# Fitting a nanobody to a glutaredoxin domain

How can a binder grip a surface that mixes greasy helical side chains with exposed loop backbone? The first needs close packing, while the second needs hydrogen bonds to replace any displaced water. Here that problem is posed by a glutaredoxin domain-containing protein from Hydroidolina.

Target: MGNTLTNTSTSSTHIDEKINTNCIVVYSTTVCGFCTKAKRLMDEMGLQYSVVEIDRLSPSEGGVVSRSLTEKTNMRTVPQIFINGNLIGGYSELIALQRTGNLLRRVAECDVNCSK

Starting nanobody: QVQLVESGGGLVQTGGSLRLSCAASGRTSSLAFMGWFRQAPGKEREFVSSIYWKGGIQFYANSVKGRFTISRDNAKNTVYLQMNSLKAEDTAVYYCAAMTTVRGALTSKSTYAYWGQGTQVTVSS

Here is the predicted structure of the unmutated complex.
């Protein structure tokens, strides 16, 4: 009873901590084409982002992160991109925001970087 | 390295207009944002306006929206601040600022790595 709930809670707490202390967070795998495209777009725009490469975690840690992400976001795929603590979605949503200028507007409002 | 040189400050009457310029030199190909902060005597340096260098999207402090307009000329590596309907509270030293990496809030001075020496704007009645 406690271990499964504790593991999910602990991993969800780490996700919440990361997205609330970094303006842009990308949950990714190193072999994902859309993850590469998302990172490339942000690099070209000069945006700093934090990346969690789920396939670089241990199998048990990666499984817990994947389950916690799915519980939090209802998404099973990567990339999952957070800006200012809020999920924007995957690559399709990122590029749509970029095309309308709304990506930079969300980044401009970030206030998550300054707690310490 | 990026060097920033402001110009266009001066004395103007309330209700008047003034245009500030900031020319960038050095490694300007990597610029992400350029903009303006101001500092009145006894106050902290505060955000005024910023523009995305590669796409032209503009940002303004609430206190200047509708009165100030930021623009850019990429060919001259220059950003402009057109200040209309000037008020006494606009009196300040205006600083040009720039960043090459967006790592935090656009309104925070700590996000901007490069700064000019400032140009005085004085609004008198």
């Amino acid at each position: 009873m406690g271990n499964t709930l504790t593991n999910t809670s602990t991993s969800s707490t780490h996700i919440d901590e990361k997205i609330n202390t970094n303006c842009i967070v990308v949950y990714s795998t190193t072999v994902c084409g859309f993850c590469t495209k998302a990172k490339r777009l942000m690099d070209e725009m000069g945006l700093q982002y934090s990346v969690v490469e789920i396939d670089r975690l241990s199998p048990s840690e990666g499984g817990v992160v994947s389950r916690s992400l799915t519980e939090k976001t209802n998404m099973r795929t990567v990339p999952q991109i957070f800006i200012n603590g809020n999920l924007i979605g995957g690559y399709s949503e990122l590029i749509a925001l970029q095309r309308t200028g709304n990506l930079l507007r969300r980044v401009a409002e970030c206030d998550v970087n300054c707690s310490k | 390295q990026v060097q920033l040189v402001e110009s266009g400050g001066g004395l103007v009457q309330t209700g008047g207009s003034l245009r500030l310029s900031c020319a960038a030199s050095g490694r300007t190909s990597s610029l992400a944002f350029m903009g303006w902060f101001r500092q009145a005597p006894g106050k902290e340096r505060e955000f005024v306006s910023s523009i995305y260098w590669k796409g032209g999207i503009q940002f303004y402090a609430n206190s200047v929206k509708g009165r100030f307009t930021i623009s850019r000329d990429n060919a001259k590596n220059t950003v402009y601040l057109q200040m209309n309907s000037l008020k006494a509270e606009d009196t300040a030293v205006y600083y040009c600022a720039a960043m090459t990496t967006v790592r935090g809030a656009l309104t925070s001075k700590s996000t901007y790595a490069y700064w000019g020496q400032g140009t005085q704007v004085t609004v008198s009645s």

All structures are computed, and each swap's effect is inferred from the modelled interface rather than measured. Numbering runs sequentially along each chain, not by an antibody scheme. Every swap is in the binder, and each variant is compared with the parent sequence, the best design so far.

## p.Leu106Tyr

Binder Leu106, in the CDR3 loop, rests against target Ala108. What happens with tyrosine there? The variant underperforms in silico. No reliable pose emerges, perhaps because the broad ring fits poorly where leucine meets the helix.

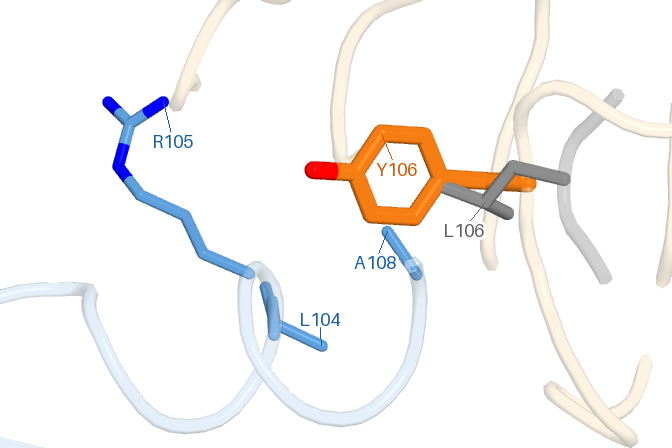
The p.Leu106Tyr swap beside target Leu104, Arg105 and Ala108, with the old side chain gray, the new one orange and target residues blue. Only one of the repeated predictions is pictured each time, with dashes for its possible hydrogen bonds; the description keeps to bonds found in a majority of the models.

## p.Tyr52Trp

In CDR2, binder Tyr52 lies against target Leu104. How does tryptophan compare? It is predicted to bind worse. The complex cannot be placed confidently, and the double ring may be the wrong shape for this spot.

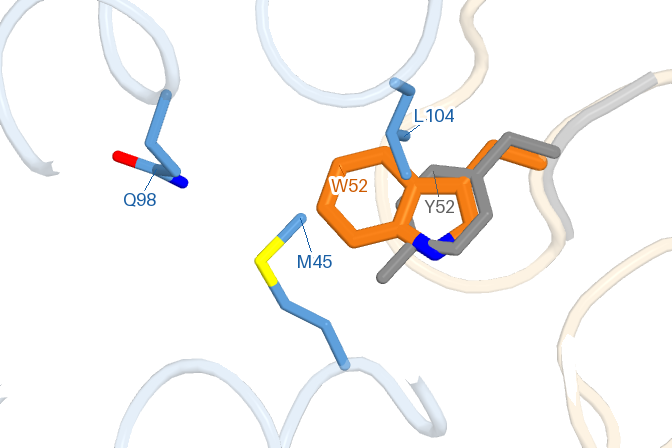
The p.Tyr52Trp swap near target Met45, Gln98 and Leu104.

## p.Thr101Leu

Binder Thr101, in CDR3, contacts target Gln48. What does leucine do here? It outperforms threonine in silico and joins the parent sequence. The Gln48 contact remains, and the longer, nonpolar side chain probably covers the target loop better.

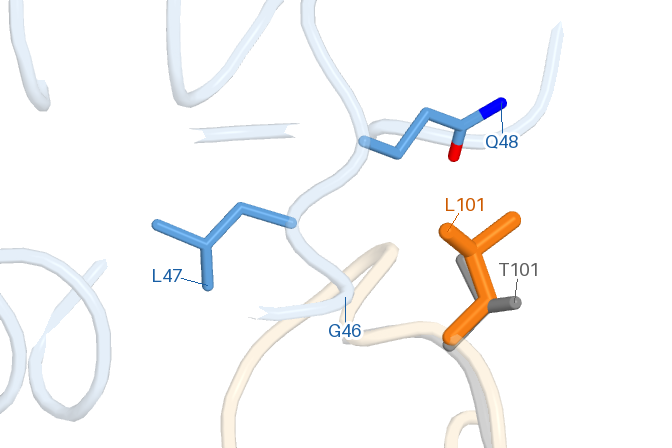
The p.Thr101Leu swap with target Gly46, Leu47 and Gln48.

## p.Tyr52Phe

Phenylalanine keeps the ring that binder Tyr52 sets against target Leu104 but lacks its hydroxyl. Does that matter? The swap is predicted to be very harmful. No dependable pose remains, suggesting a role for the hydroxyl that the packing contact does not explain.

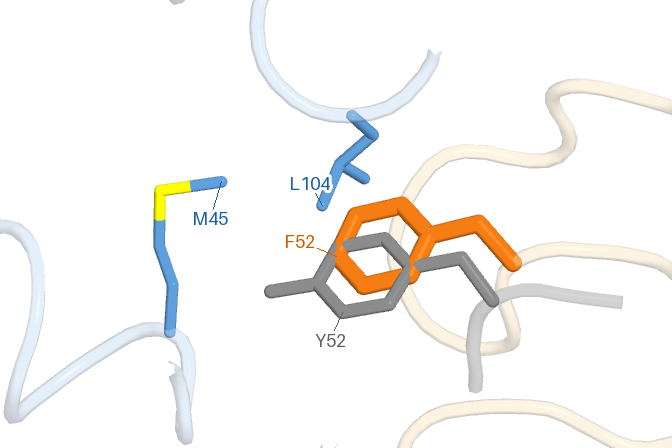
The p.Tyr52Phe swap near target Met45 and Leu104.

## p.Thr100Gln + p.Val102His

Binder Thr100 grazes target Gly46. Binder Val102 packs against target Leu47 and forms backbone hydrogen bonds with Gly46 and Gln48. What follows when both change? The variant underperforms badly in silico. Its placement is uncertain; histidine may disturb the backbone pairing, but neither swap can be blamed alone.

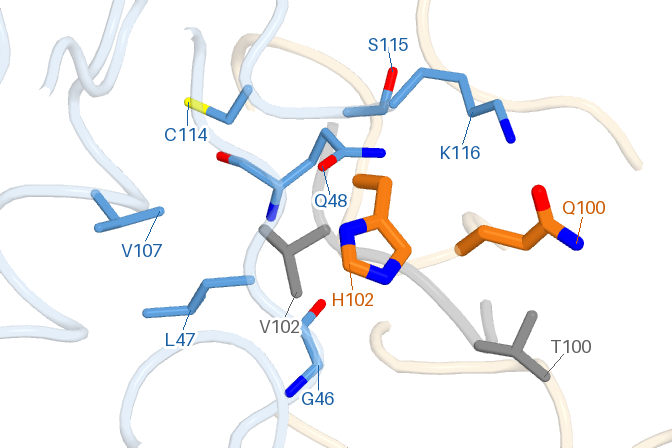
The p.Thr100Gln + p.Val102His swaps with target residues including Gly46, Leu47 and Gln48.

## p.Leu106Arg

How does arginine fare where binder Leu106 meets target Ala108? Predicted binding is far worse. The model settles on no pose, plausibly because a long, charged side chain suits this nonpolar contact poorly.

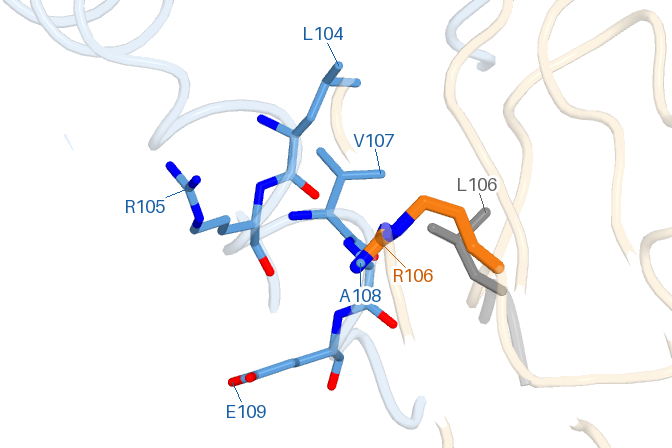
The p.Leu106Arg variant laid onto the parent's pose, near target Leu104, Arg105 and Ala108.

## p.Val102Asn

Binder Val102 pairs its backbone with the target loop and leans on target Leu47. Can asparagine take its place? The swap is predicted to do great harm. No trustworthy pose is found. Valine favors an extended backbone and offers a nonpolar surface, and asparagine probably serves neither purpose.

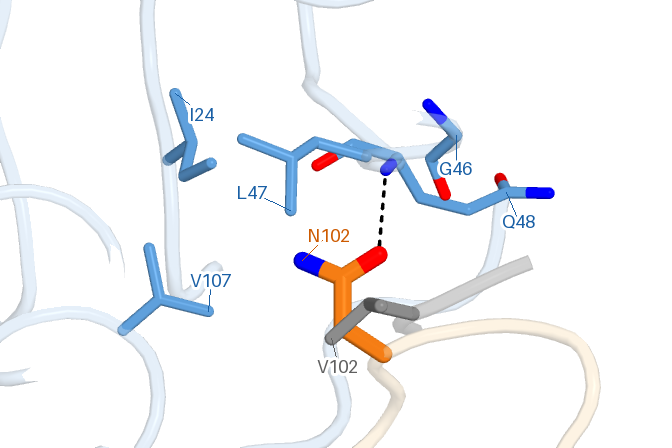
The p.Val102Asn swap with target residues including Gly46, Leu47 and Gln48.

## p.Thr100Asp

Binder Thr100 only brushes target Gly46. What does a negative charge do there? It is predicted to be harmless but no help, so the parent sequence stays. Aspartate makes the same faint contact, suggesting that this side chain contributes little.

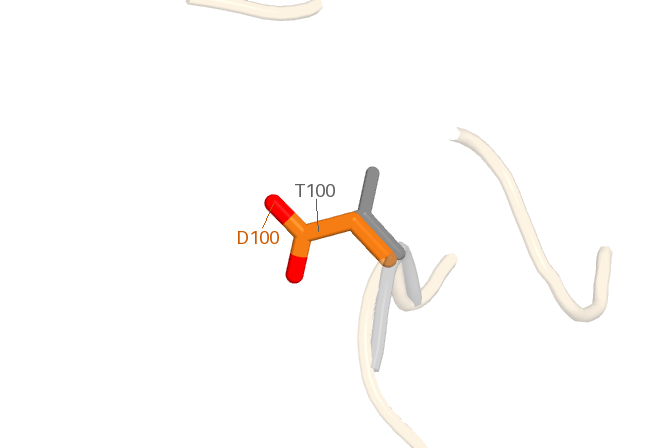
The p.Thr100Asp swap, with no target residue close enough to draw.

## p.Arg103Tyr + p.Ala105Phe

In CDR3, binder Arg103 lies against target Gln48, while binder Ala105 skims target Ala108 and Cys110. What do two aromatic rings bring? This variant is predicted to bind much worse. The pose becomes unreliable, possibly through crowding, though either swap could be responsible.

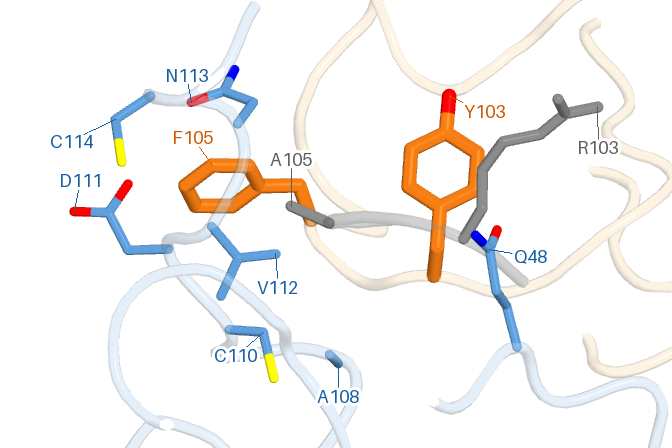
The p.Arg103Tyr + p.Ala105Phe swaps with target residues including Gln48, Ala108 and Cys110.

## p.Ala32Val + p.Arg103Thr

Binder Ala32, in CDR1, lightly touches target Met45, and binder Arg103 contacts target Gln48. How do two small, branched residues perform? Together they are predicted to be helpful, and both enter the parent sequence. Val32 now packs against target Gly46, while Thr103 keeps the Gln48 contact. A closer fit around the loop is plausible, but the credit cannot be divided.

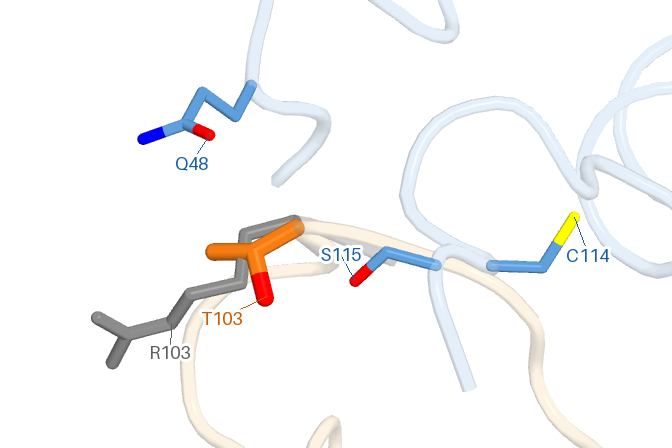
The p.Arg103Thr swap near target Gln48, Cys114 and Ser115.

## p.Phe59Tyr

Binder Phe59, in CDR2, spans target Leu104, Arg105 and Ala108. What does an added hydroxyl change? In silico, the variant underperforms severely. It has no confident placement, perhaps because the hydroxyl would be pressed against the helix without a hydrogen-bond partner.

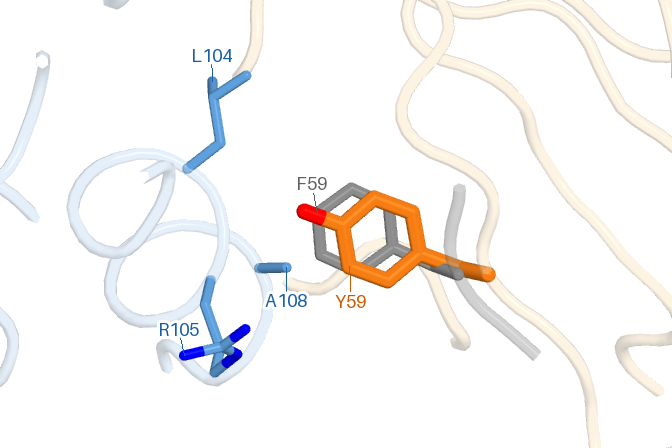
The p.Phe59Tyr swap with target Leu104, Arg105 and Ala108.

## p.Tyr52His

Histidine offers a smaller, polar ring where binder Tyr52 meets target Leu104. Will it serve? It is predicted to bind far worse. The pose is unresolved, so a ring with hydrogen-bonding ability seems insufficient without tyrosine's shape and reach.

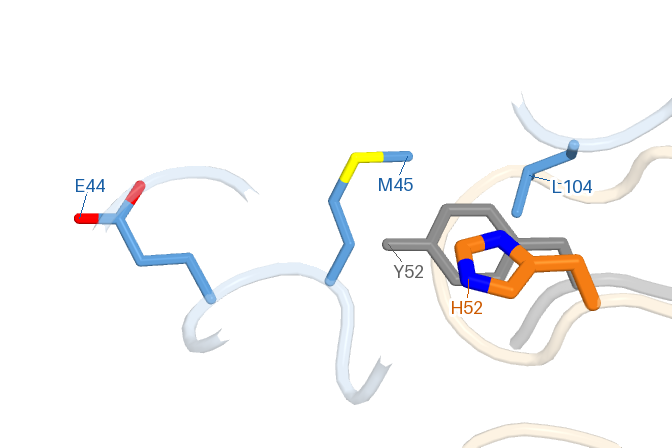
The p.Tyr52His swap near target Glu44, Met45 and Leu104.

## p.Leu101Gln

Binder Leu101 now covers target Gly46 and Gln48. How does glutamine, similar in size but polar, compare? The swap is predicted to be strongly harmful. Gln101 keeps the Gln48 contact but loses Gly46, supporting the idea that this position needs nonpolar bulk.

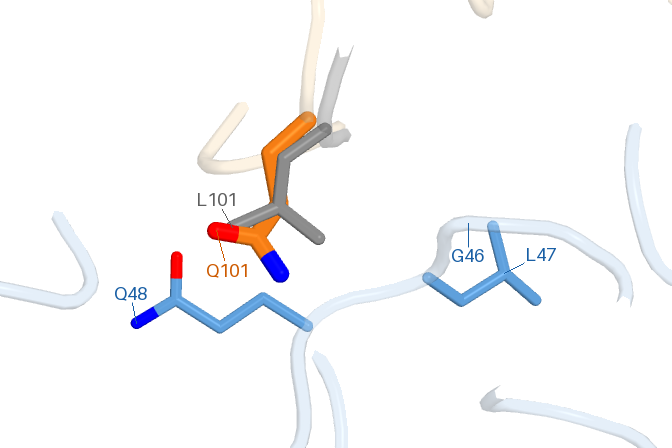
The p.Leu101Gln swap with target Gly46, Leu47 and Gln48.

## p.Thr107Ser

Binder Thr107, in CDR3, makes glancing contact with target Ala108. What comes of removing its methyl group? The variant outperforms the parent sequence in silico and replaces it. Ser107 has no consistent target contact, so the contacts do not explain the gain.

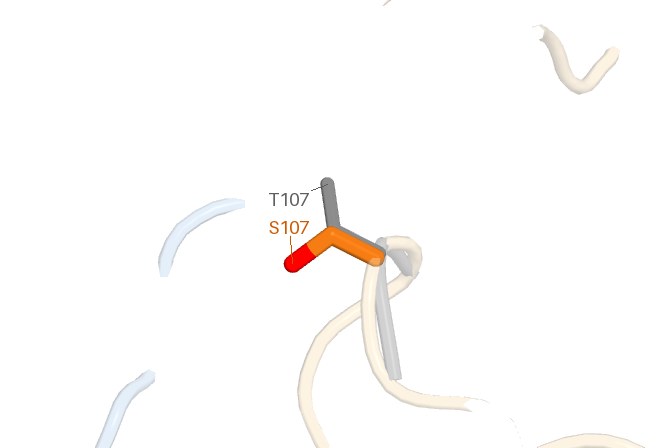
The p.Thr107Ser swap, with no target residue near enough to show.

## p.Tyr52Phe in the updated parent

Binder Tyr52 still rests on target Leu104, but three other positions have changed since phenylalanine was last tried. Does the answer change too? Predicted binding is again much worse. No firm pose appears, so the apparent need for the hydroxyl holds in both backgrounds.

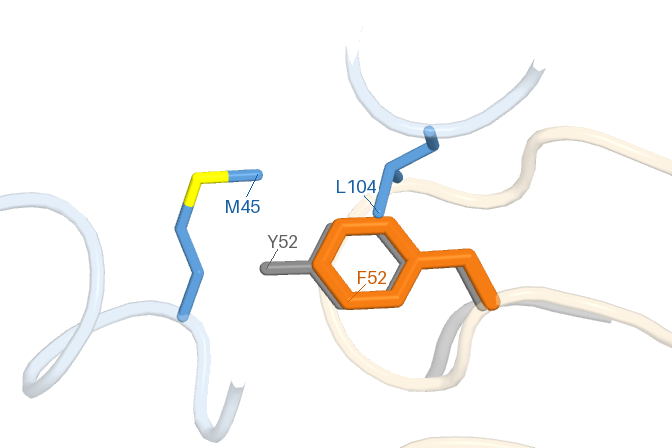
The p.Tyr52Phe swap beside target Met45 and Leu104.

## p.Ile57Tyr

Binder Ile57, in CDR2, sits against target Gly101 and Leu104. How does tyrosine do in its place? It underperforms in silico. Both contacts persist, leaving the cause unclear, although a flat ring may fit less snugly than isoleucine.

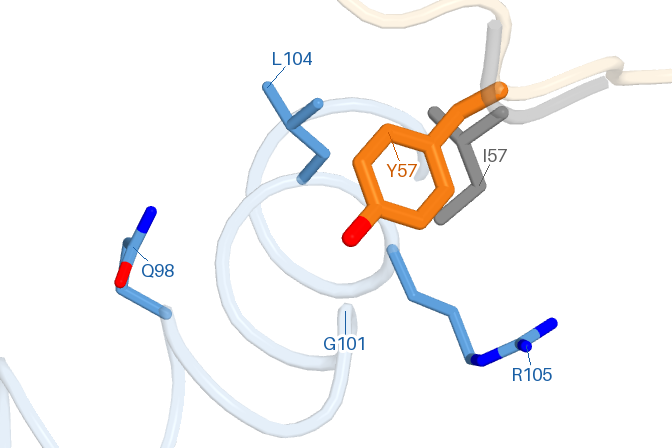
The p.Ile57Tyr swap near target Gln98, Gly101, Leu104 and Arg105.

## p.Ser108Arg

Binder Ser108, in CDR3, has no lasting contact with the target. What does arginine do here? The variant is predicted to bind better and becomes the parent sequence. Arg108 just reaches target Asp111, Val112 and Cys114. Attraction to the aspartate may contribute, though these contacts are faint.

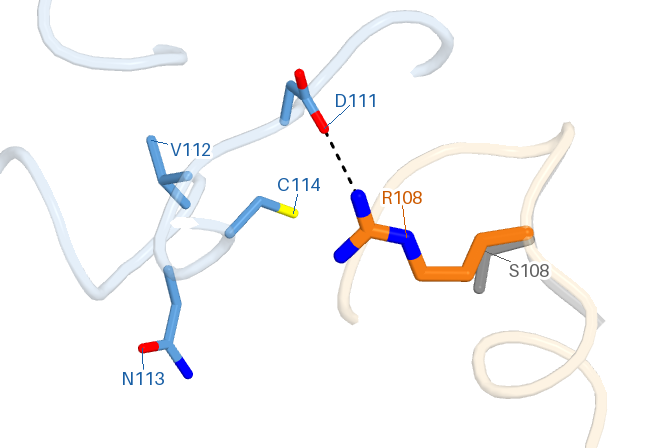
The p.Ser108Arg swap with target Asp111, Val112, Asn113 and Cys114.

## p.Tyr52Ser

Serine keeps a hydroxyl but drops the ring that binder Tyr52 lays on target Leu104. What results? The variant underperforms heavily in silico. Ser52 makes no steady contact, and the pose shifts. Binder Phe59 loses target Leu104, binder Leu101 loses target Gln48, and binder Val102 loses its hydrogen bond to target Gly46. Tyrosine therefore seems to position the wider interface.

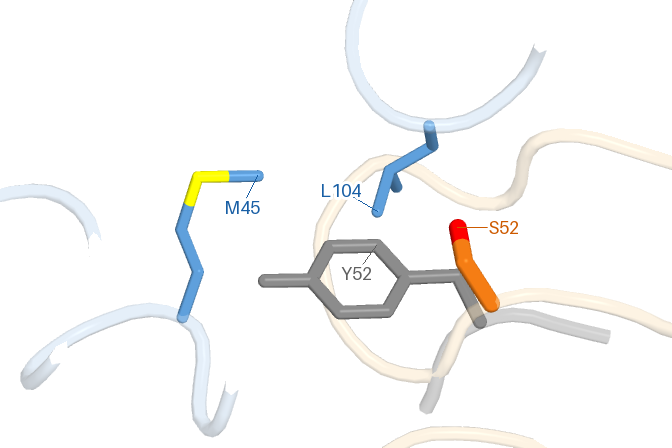
The p.Tyr52Ser swap near target Met45 and Leu104.

## What this target wants

The best design carries p.Ala32Val + p.Thr101Leu + p.Arg103Thr + p.Thr107Ser + p.Ser108Arg. It is predicted to bind far better than the starting nanobody, with a confidently modelled interface.

Final nanobody: QVQLVESGGGLVQTGGSLRLSCAASGRTSSLVFMGWFRQAPGKEREFVSSIYWKGGIQFYANSVKGRFTISRDNAKNTVYLQMNSLKAEDTAVYYCAAMTLVTGALSRKSTYAYWGQGTQVTVSS

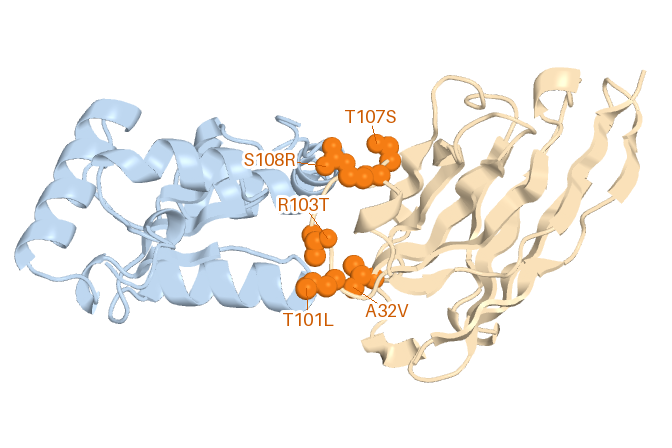
The final complex, with the target pale blue, the binder pale orange and side chains that differ from the start as orange spheres.

On the helix, the predictions favor covering target Leu104 with binder Phe33, Tyr52 and Phe59. Position 52 prefers tyrosine to all four alternatives tried, position 59 prefers a ring without a hydroxyl, and nearby position 57 prefers isoleucine to tyrosine. Binder Leu106 packs against target Ala108, where tyrosine and arginine both fare worse.

Along the target loop from Gly46 to Gln48, the predictions favor nonpolar side chains and paired backbones. Binder Leu101 covers all three residues, and binder Val102 bonds to the backbones of Gly46 and Gln48. Binder Val32 and Thr103, supported only as a pair, add packing. Further modelled hydrogen bonds join binder Lys54 to the backbone of target Glu44, and the backbones of binder Ala105 and Leu106 to those of target Cys110 and Ala108, respectively.

The edges appear more accommodating: binder position 100 tolerates aspartate, 107 favors serine, and 108 favors arginine near target Asp111. The predictions argue against polar side chains at binder positions 101 and 102, aromatic rings at 103 and 105 together, and even modest changes to Tyr52 or Phe59.